Client: How does a binder grip a surface where hydrophobic side chains lie among acids and bases? My target, a GGDEF domain-containing protein from Dictyoglomus, has such a site, and my binder is a nanobody.

Target: MVLEKISKIIRENIRKSDIASRWGGEEFLILLPETNLQNATLVAEAFRRKIEEANFGIDEKITVSVGVANIENNESIDSLIQRADKNLYKAKEYGKNKVVF

Starting nanobody: QVQLQESGGGLVQPGGSLRLSCAASGSISRILMMGWYRQAPGKQREPVAISYDDGGTKYAEPVKGRFTISRDNAQNKVYLQMNSLKPEDTAVYYCWLLEGGRTSASWGQGTQVTVSS

This is the structural model for those sequences.
């Protein structure tokens, strides 16, 4: 299945200390401890590209949109996730298949 | 432990060209992506160009058609050919490299590019 292949790509490309989970129906959450915004954005772009170029065995091109945020001073995890989700919404609104940060 | 060294920056007149080079050394595993960011005075770092391990490239809109990224996988070098330079291209240009299986890129110290009369 497409979602299972995307999950495998994520798990094969993160460190043991990173946390990846399925956050909703077709949405994933990836937590990268001790990673600044620039590095997190590059990691997100690598995931986006790998999925874009992967062969899912169907006629349709499969892509992902990614929202990225880094934690700010004394920010809760919930607030951080909300900012990443806002950027994900922008990525979908701005044409999909892209990283917004 | 990967070390990146940029070179090729300098002062150039508007409309001119420069070629930046970045050499990677140390214990390098599979290179997933290499590329360039830049930081203009008073602004945040912004992406410039990416070279993917599948041979593809990606450019920021302000540089499309003027800049070309290329790399030499045998020597672990990446290049940025900058043509038709404009004053707004003035920035410190940073080379970066992301290895497979890592979530933190290696970054160079930067090379200054100044476009002025």
């Amino acid at each position: 299945m497409v979602l299972e292949k995307i999950s495998k790509i994520i798990r094969e490309n993160i460190r043991k200390s990173d946390i990846a989970s399925r956050w909703g129906g077709e949405e994933f959450l990836i937590l990268l401890p001790e990673t600044n915004l620039q590095n997190a954005t590059l990691v997100a772009e690598a995931f986006r590209r790998k999925i874009e170029e992967a062969n899912f065995g169907i006629d349709e091109k499969i892509t992902v949109s990614v929202g990225v945020a880094n934690i700010e001073n004394n920010e809760s995890i919930d607030s951080l996730i909300q900012r990443a989700d806002k950027n994900l919404y922008k990525a979908k609104e701005y044409g999909k298949n892209k990283v917004v940060f | 432990q990967v070390q990146l060294q940029e070179s090729g920056g300098g002062l150039v007149q508007p409309g001119g060209s420069l070629r930046l080079s970045c050499a990677a050394s140390g214990s390098i595993s599979r290179i997933l992506m290499m590329g360039w960011y830049r930081q203009a005075p008073g602004k945040q770092r912004e992406p410039v160009a990416i070279s993917y391990d599948d041979g593809g490239t990606k450019y920021a809109e302000p540089v499309k058609g003027r800049f070309t990224i290329s790399r030499d996988n045998a020597q672990n070098k990446v290049y940025l050919q900058m043509n038709s330079l404009k004053p707004e291209d003035t920035a410190v240009y940073y080379c970066w490299l992301l290895e497979g299986g890592r979530t933190s890129a290696s970054w160079g110290q930067g090379t200054q590019v100044t476009v002025s009369s």

Consultant: It has to cover the nonpolar surface without stranding the charges. All structures here are computed, and each binding outcome is inferred from those models rather than measured. Numbering runs sequentially along each chain, not by an antibody scheme.

Initially, the binder's M33, W96 and L98 cover a helical patch formed by the target's L42, V43 and A46. CDR2 faces the charged residues farther along that helix, with binder K58 forming a salt bridge to target E45. Each mutant is built on and compared with the incumbent, the best design so far.

Client: What does T103F in CDR3 do?

Consultant: Predicted affinity rises, and this becomes the incumbent. Threonine hydrogen-bonds to the target's R15 and touches its L32 and V43. Phenylalanine keeps V43 and reaches N13, A46, F47 and K50. Binder D53 loses its salt bridge to target K50, and S104 and A105 lose hydrogen bonds to target N39, though binder Y52 gains one to target R48. Burying a ring in this largely nonpolar recess probably outweighs the losses.

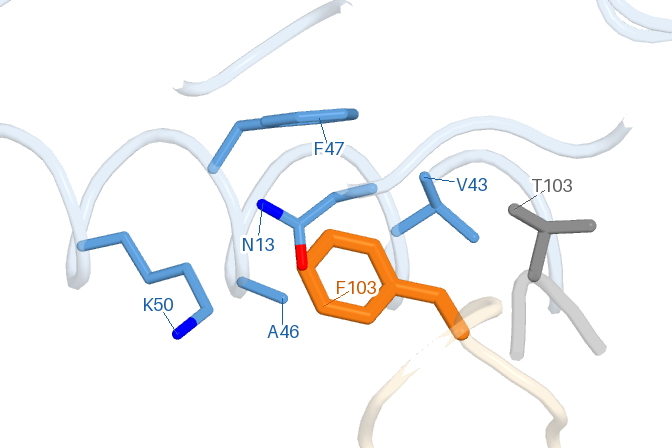
T103F near target N13, V43, A46, F47 and K50, with the old binder overlaid on the new pose, the old side chain gray, the new one orange and target residues blue. Throughout, dashed lines are the polar contacts of just the one model drawn; the text counts only contacts that most of the models share.

Client: And L32F in CDR1?

Consultant: The calculation favors it, so it is carried forward. Leucine touches only the target's K50, whereas phenylalanine spreads across A46, R49 and K50. Arginine and lysine have long hydrocarbon stems, which plausibly make a good bed for a flat ring.

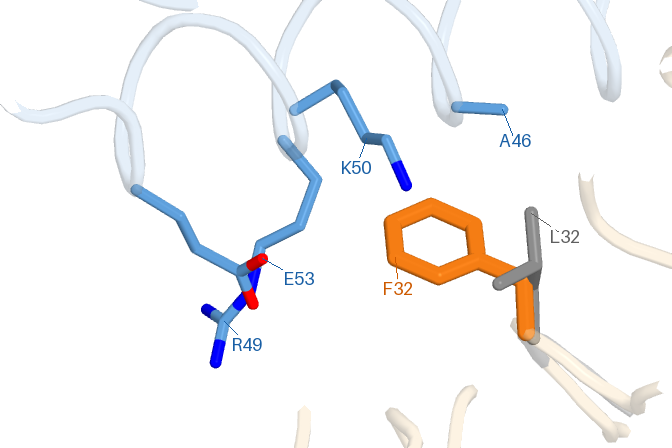
L32F beside target A46, R49, K50 and E53.

Client: How about D54K in CDR2 together with R102P in CDR3?

Consultant: Predicted affinity increases, and both swaps stay. D54 forms a salt bridge with the target's R49 but sits near its like-charged E53; lysine gives up the bridge and rests against E53. R102 only grazes the target's N13–R15 loop, while proline settles against I14 and R15. New backbone hydrogen bonds run from binder G55 to target R49 and from binder G101 to target N13. Proline may steady CDR3, but this mutant cannot apportion the credit.

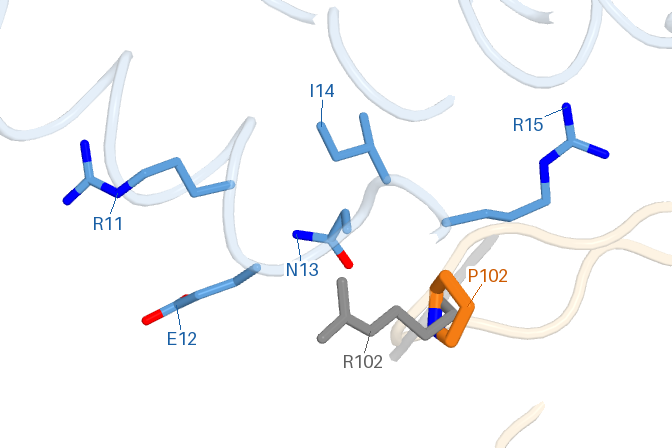
R102P beside target R11, E12, N13, I14 and R15.

Client: What happens with G100E in CDR3?

Consultant: It is predicted to be beneficial and joins the incumbent. Glycine scarcely reaches the target's N13, but glutamate forms a salt bridge with its K50, the likely source of the gain. The neighbors also close in: binder F32 meets target E53, L98 meets target A46, and P102 meets target N13.

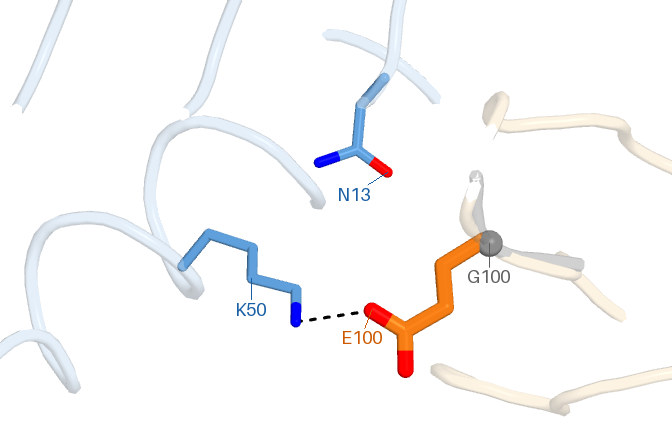
G100E with target N13 and K50.

Client: Suppose we make F103I.

Consultant: Predicted affinity falls sharply, so phenylalanine stays. Isoleucine keeps the backbone hydrogen bond that F103 now makes with the target's N13, and still touches N13 and F47, but loses V43, A46 and K50. Hydrophobicity alone seems insufficient, since the shorter, branched side chain cannot span the recess.

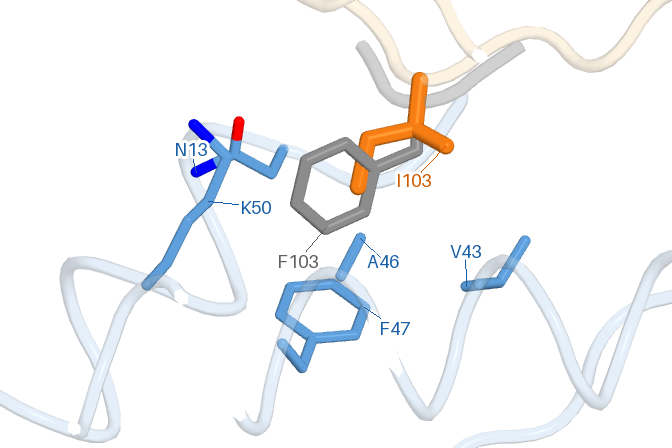
F103I amid target N13, V43, A46, F47 and K50.

Client: And F32L with F103Y?

Consultant: The pair is strongly disfavored by the calculation. Leucine retains only the target's A46, letting go of R49, K50 and E53. Tyrosine keeps most of F103's contacts but loses target K50, and binder R30 comes close to that like-charged lysine. Undoing the earlier gain at 32 probably contributes, while the cost of the added hydroxyl cannot be separated out.

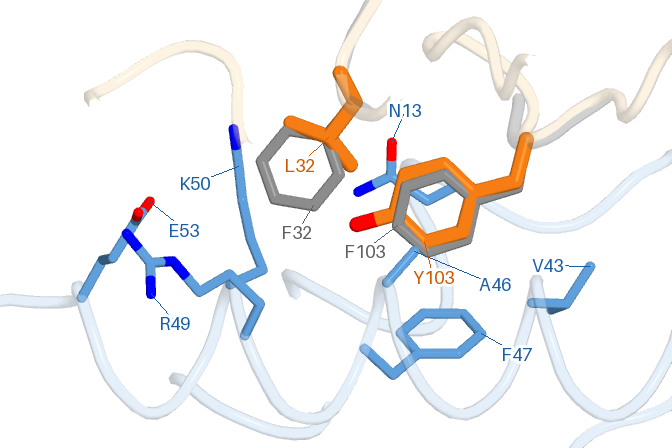
F32L and F103Y with target N13, V43, A46, F47, R49, K50 and E53.

Client: What about Y52G in CDR2?

Consultant: Predicted affinity decreases, and the incumbent stands. Tyrosine hydrogen-bonds to the target's E45 and R48 while lying against R49. Glycine loses those bonds and hardly touches R49. Binder M33 picks up contact with that arginine, apparently too little to compensate.

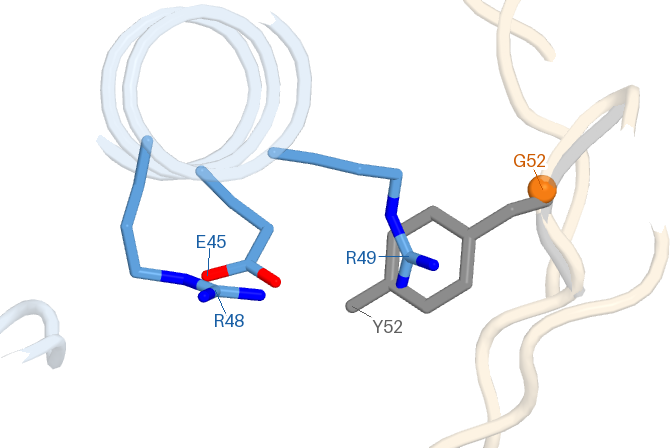
Y52G opposite target E45, R48 and R49.

Client: And Y52R?

Consultant: That is predicted to be highly deleterious. Arginine forms a salt bridge with the target's E53 but abandons tyrosine's contacts with E45, R48 and R49. Binder I50 also loses target E45. A new charge pair seems a poor trade for a ring that both packs and hydrogen-bonds.

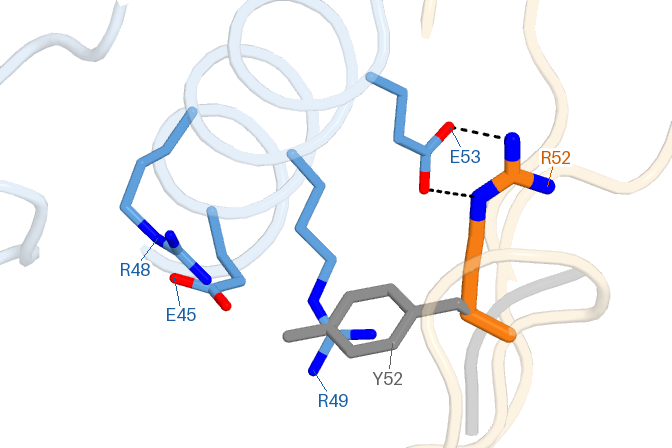
Y52R with target E45, R48, R49 and E53.

Client: How do G101K and F103Q fare together in CDR3?

Consultant: Predicted affinity drops steeply. Lysine merely brushes the target's E12 and N13, and glycine's backbone hydrogen bond to N13 disappears. Glutamine still reaches target N13, V43 and F47 but not A46 or K50, and binder L98 loses target V43 and A46. A polar amide probably suits the recess poorly, though either swap could contribute.

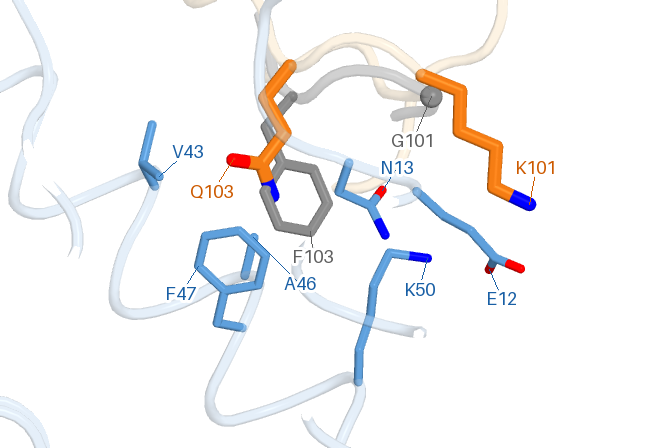
G101K and F103Q near target E12, N13, V43, A46, F47 and K50.

Client: What does I50L do in CDR2?

Consultant: It is predicted to be neutral, so isoleucine remains. Isoleucine rests on the target's E45, which leucine only skims, and the other contacts hold. That bit of packing seems to matter little.

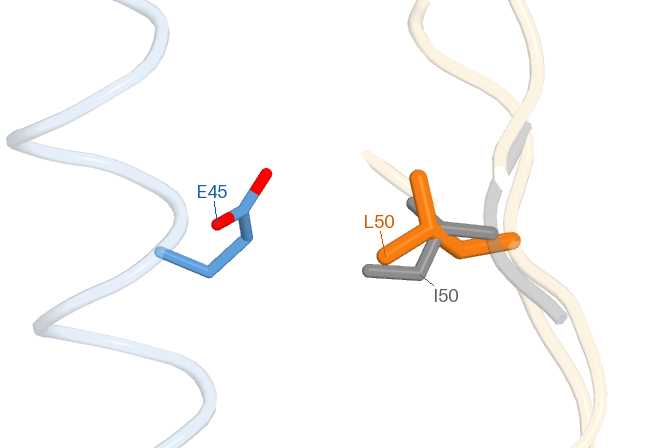
I50L next to target E45.

Client: And G55S in CDR2 with L98F in CDR3?

Consultant: The calculation disfavors this mutant. Serine preserves the backbone hydrogen bond to the target's R49, and phenylalanine covers the same target L42, V43 and A46 as leucine. Elsewhere, binder G101 and P102 lose their hold on target N13, and F32 loses target E53. The larger ring may displace CDR3, but neither swap is isolated.

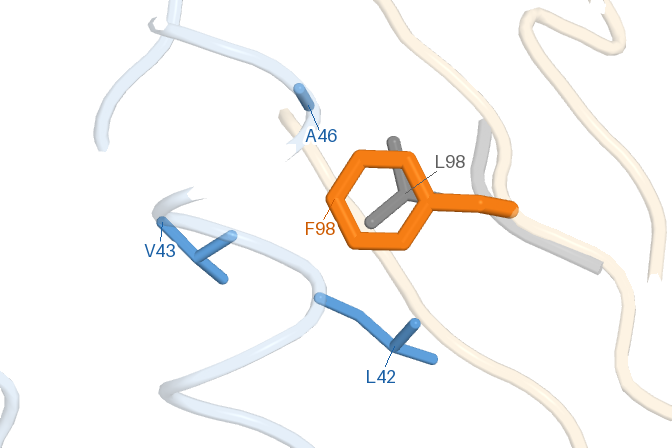
L98F over target L42, V43 and A46.

Client: What if we revert position 54 with K54D?

Consultant: Predicted affinity is essentially unchanged, and lysine stays. By now it hardly touches the target's E53. Aspartate restores the salt bridge to target R49 but again sits near E53, and binder G55 loses its hydrogen bond to R49. These effects may cancel. The result also suggests that R102P supplied most of the earlier joint gain, although the background now differs.

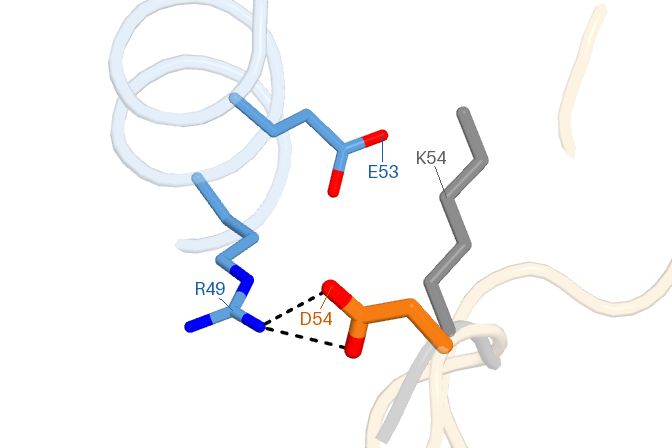
K54D with target R49 and E53.

Client: How about M33Y in CDR1 with F103Y?

Consultant: Predicted affinity falls a long way. In the incumbent, M33 lies against the target's E45 and A46 while F103 fills its recess. The mutant yields no reliable binding arrangement, so there are no new contacts to explain the result or single out either tyrosine.

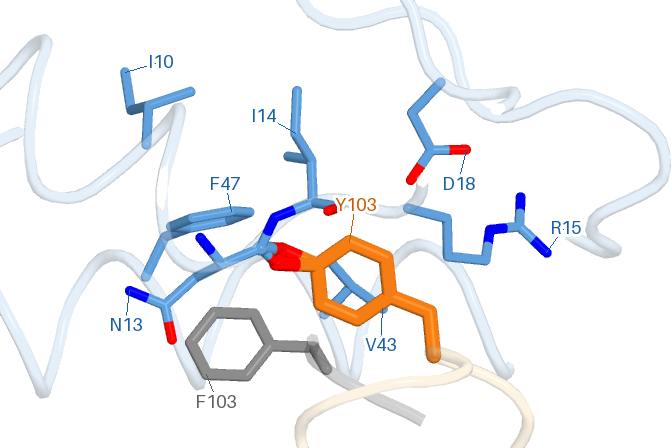
F103Y with target I10, N13, I14, R15, D18, V43 and F47.

Client: And P102N?

Consultant: It is predicted to be deleterious. Proline fits against the target's N13, I14 and R15, whereas asparagine makes only glancing contact with them. Proline's compact ring and restricted backbone probably hold CDR3 against this target loop.

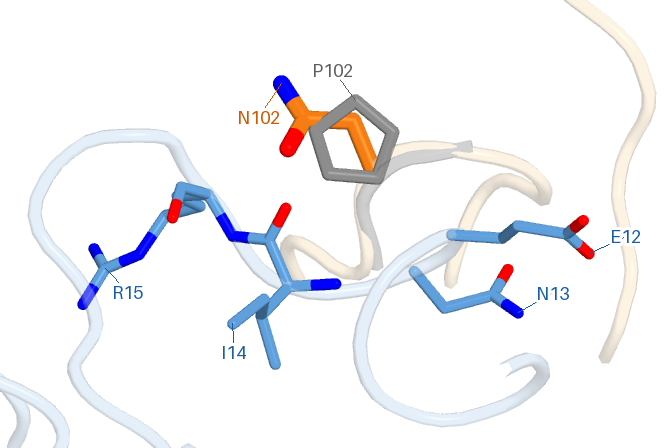
P102N beside target E12, N13, I14 and R15.

Client: What does F103P do?

Consultant: The calculation disfavors it heavily. Proline has no amide hydrogen to donate, and the backbone bond to the target's N13 disappears. It touches target N13, I14 and V43 but leaves A46, F47 and K50, so lost packing likely adds to the cost.

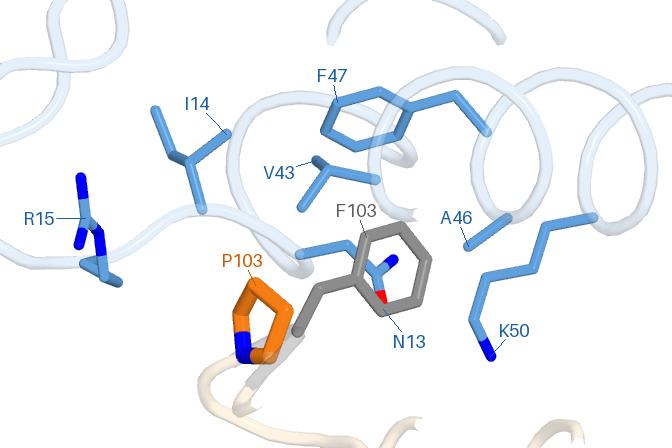
F103P with target N13, I14, R15, V43, A46, F47 and K50.

Client: And Y52T?

Consultant: Predicted affinity decreases greatly. Threonine still touches the target's R49, but its hydroxyl is presumably too near the backbone to reach E45 and R48. Binder G55 also loses its bond to R49. Every replacement at 52 forfeits tyrosine's hydrogen bonds, though the contacts do not clearly explain why glycine costs less.

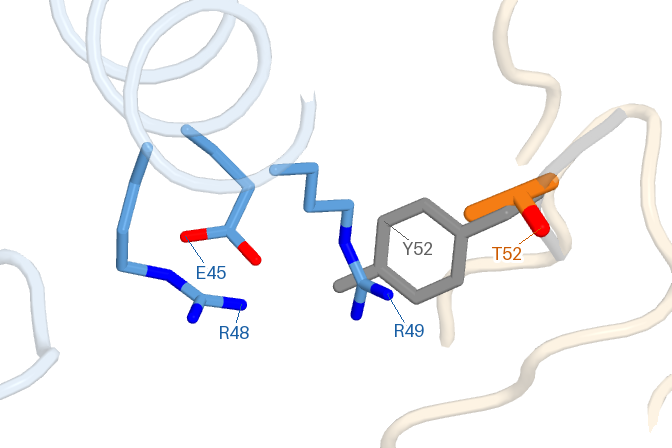
Y52T facing target E45, R48 and R49.

Client: What about F32I with L98F?

Consultant: Predicted affinity falls, and the incumbent holds. Isoleucine barely reaches the target's A46 and loses R49, K50 and E53. F98 again covers the same residues as leucine, while binder G101 and P102 loosen from the target loop. That loosening occurs in both L98F mutants, but also in some without it, so the blame is unresolved.

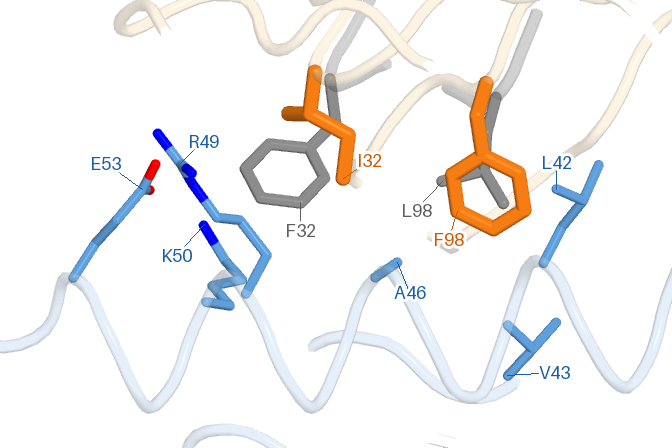
F32I and L98F with target L42, V43, A46, R49, K50 and E53.

Client: Which design is best overall?

Consultant: The one carrying L32F, D54K, G100E, R102P and T103F. Its predicted affinity is far above the starting nanobody's, and its interface is modelled with confidence.

Final nanobody: QVQLQESGGGLVQPGGSLRLSCAASGSISRIFMMGWYRQAPGKQREPVAISYDKGGTKYAEPVKGRFTISRDNAQNKVYLQMNSLKPEDTAVYYCWLLEEGPFSASWGQGTQVTVSS

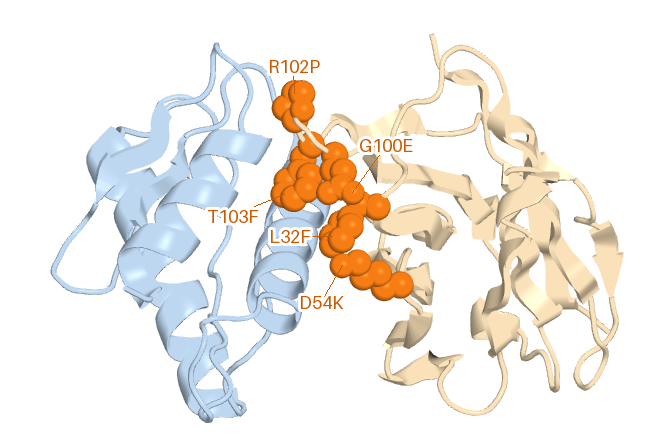
The whole final complex, with the target pale blue, the binder pale orange and side chains that differ from the start as orange spheres.

Client: So what does this target want from a binder?

Consultant: The predictions favor aromatic rings at three binder positions: F103 in the recess by target V43, A46 and F47; F32 across the stems of target R49 and K50; and Y52 hydrogen-bonding to target E45 and R48. They also favor glutamate at 100 to pair with target K50, and proline at 102 against the N13–R15 loop. Binder M33, W96, L98 and W107 provide the surrounding packing, though none is varied alone. Position 50 tolerates isoleucine or leucine, and 54 either lysine or aspartate.

The calculations argue against smaller side chains at 32 and 103, replacing Y52, or trading broad packing for a lone salt bridge. Tyrosine at 103 and phenylalanine at 98 deserve caution, but appear only in disfavored pairs, so their individual effects remain uncertain.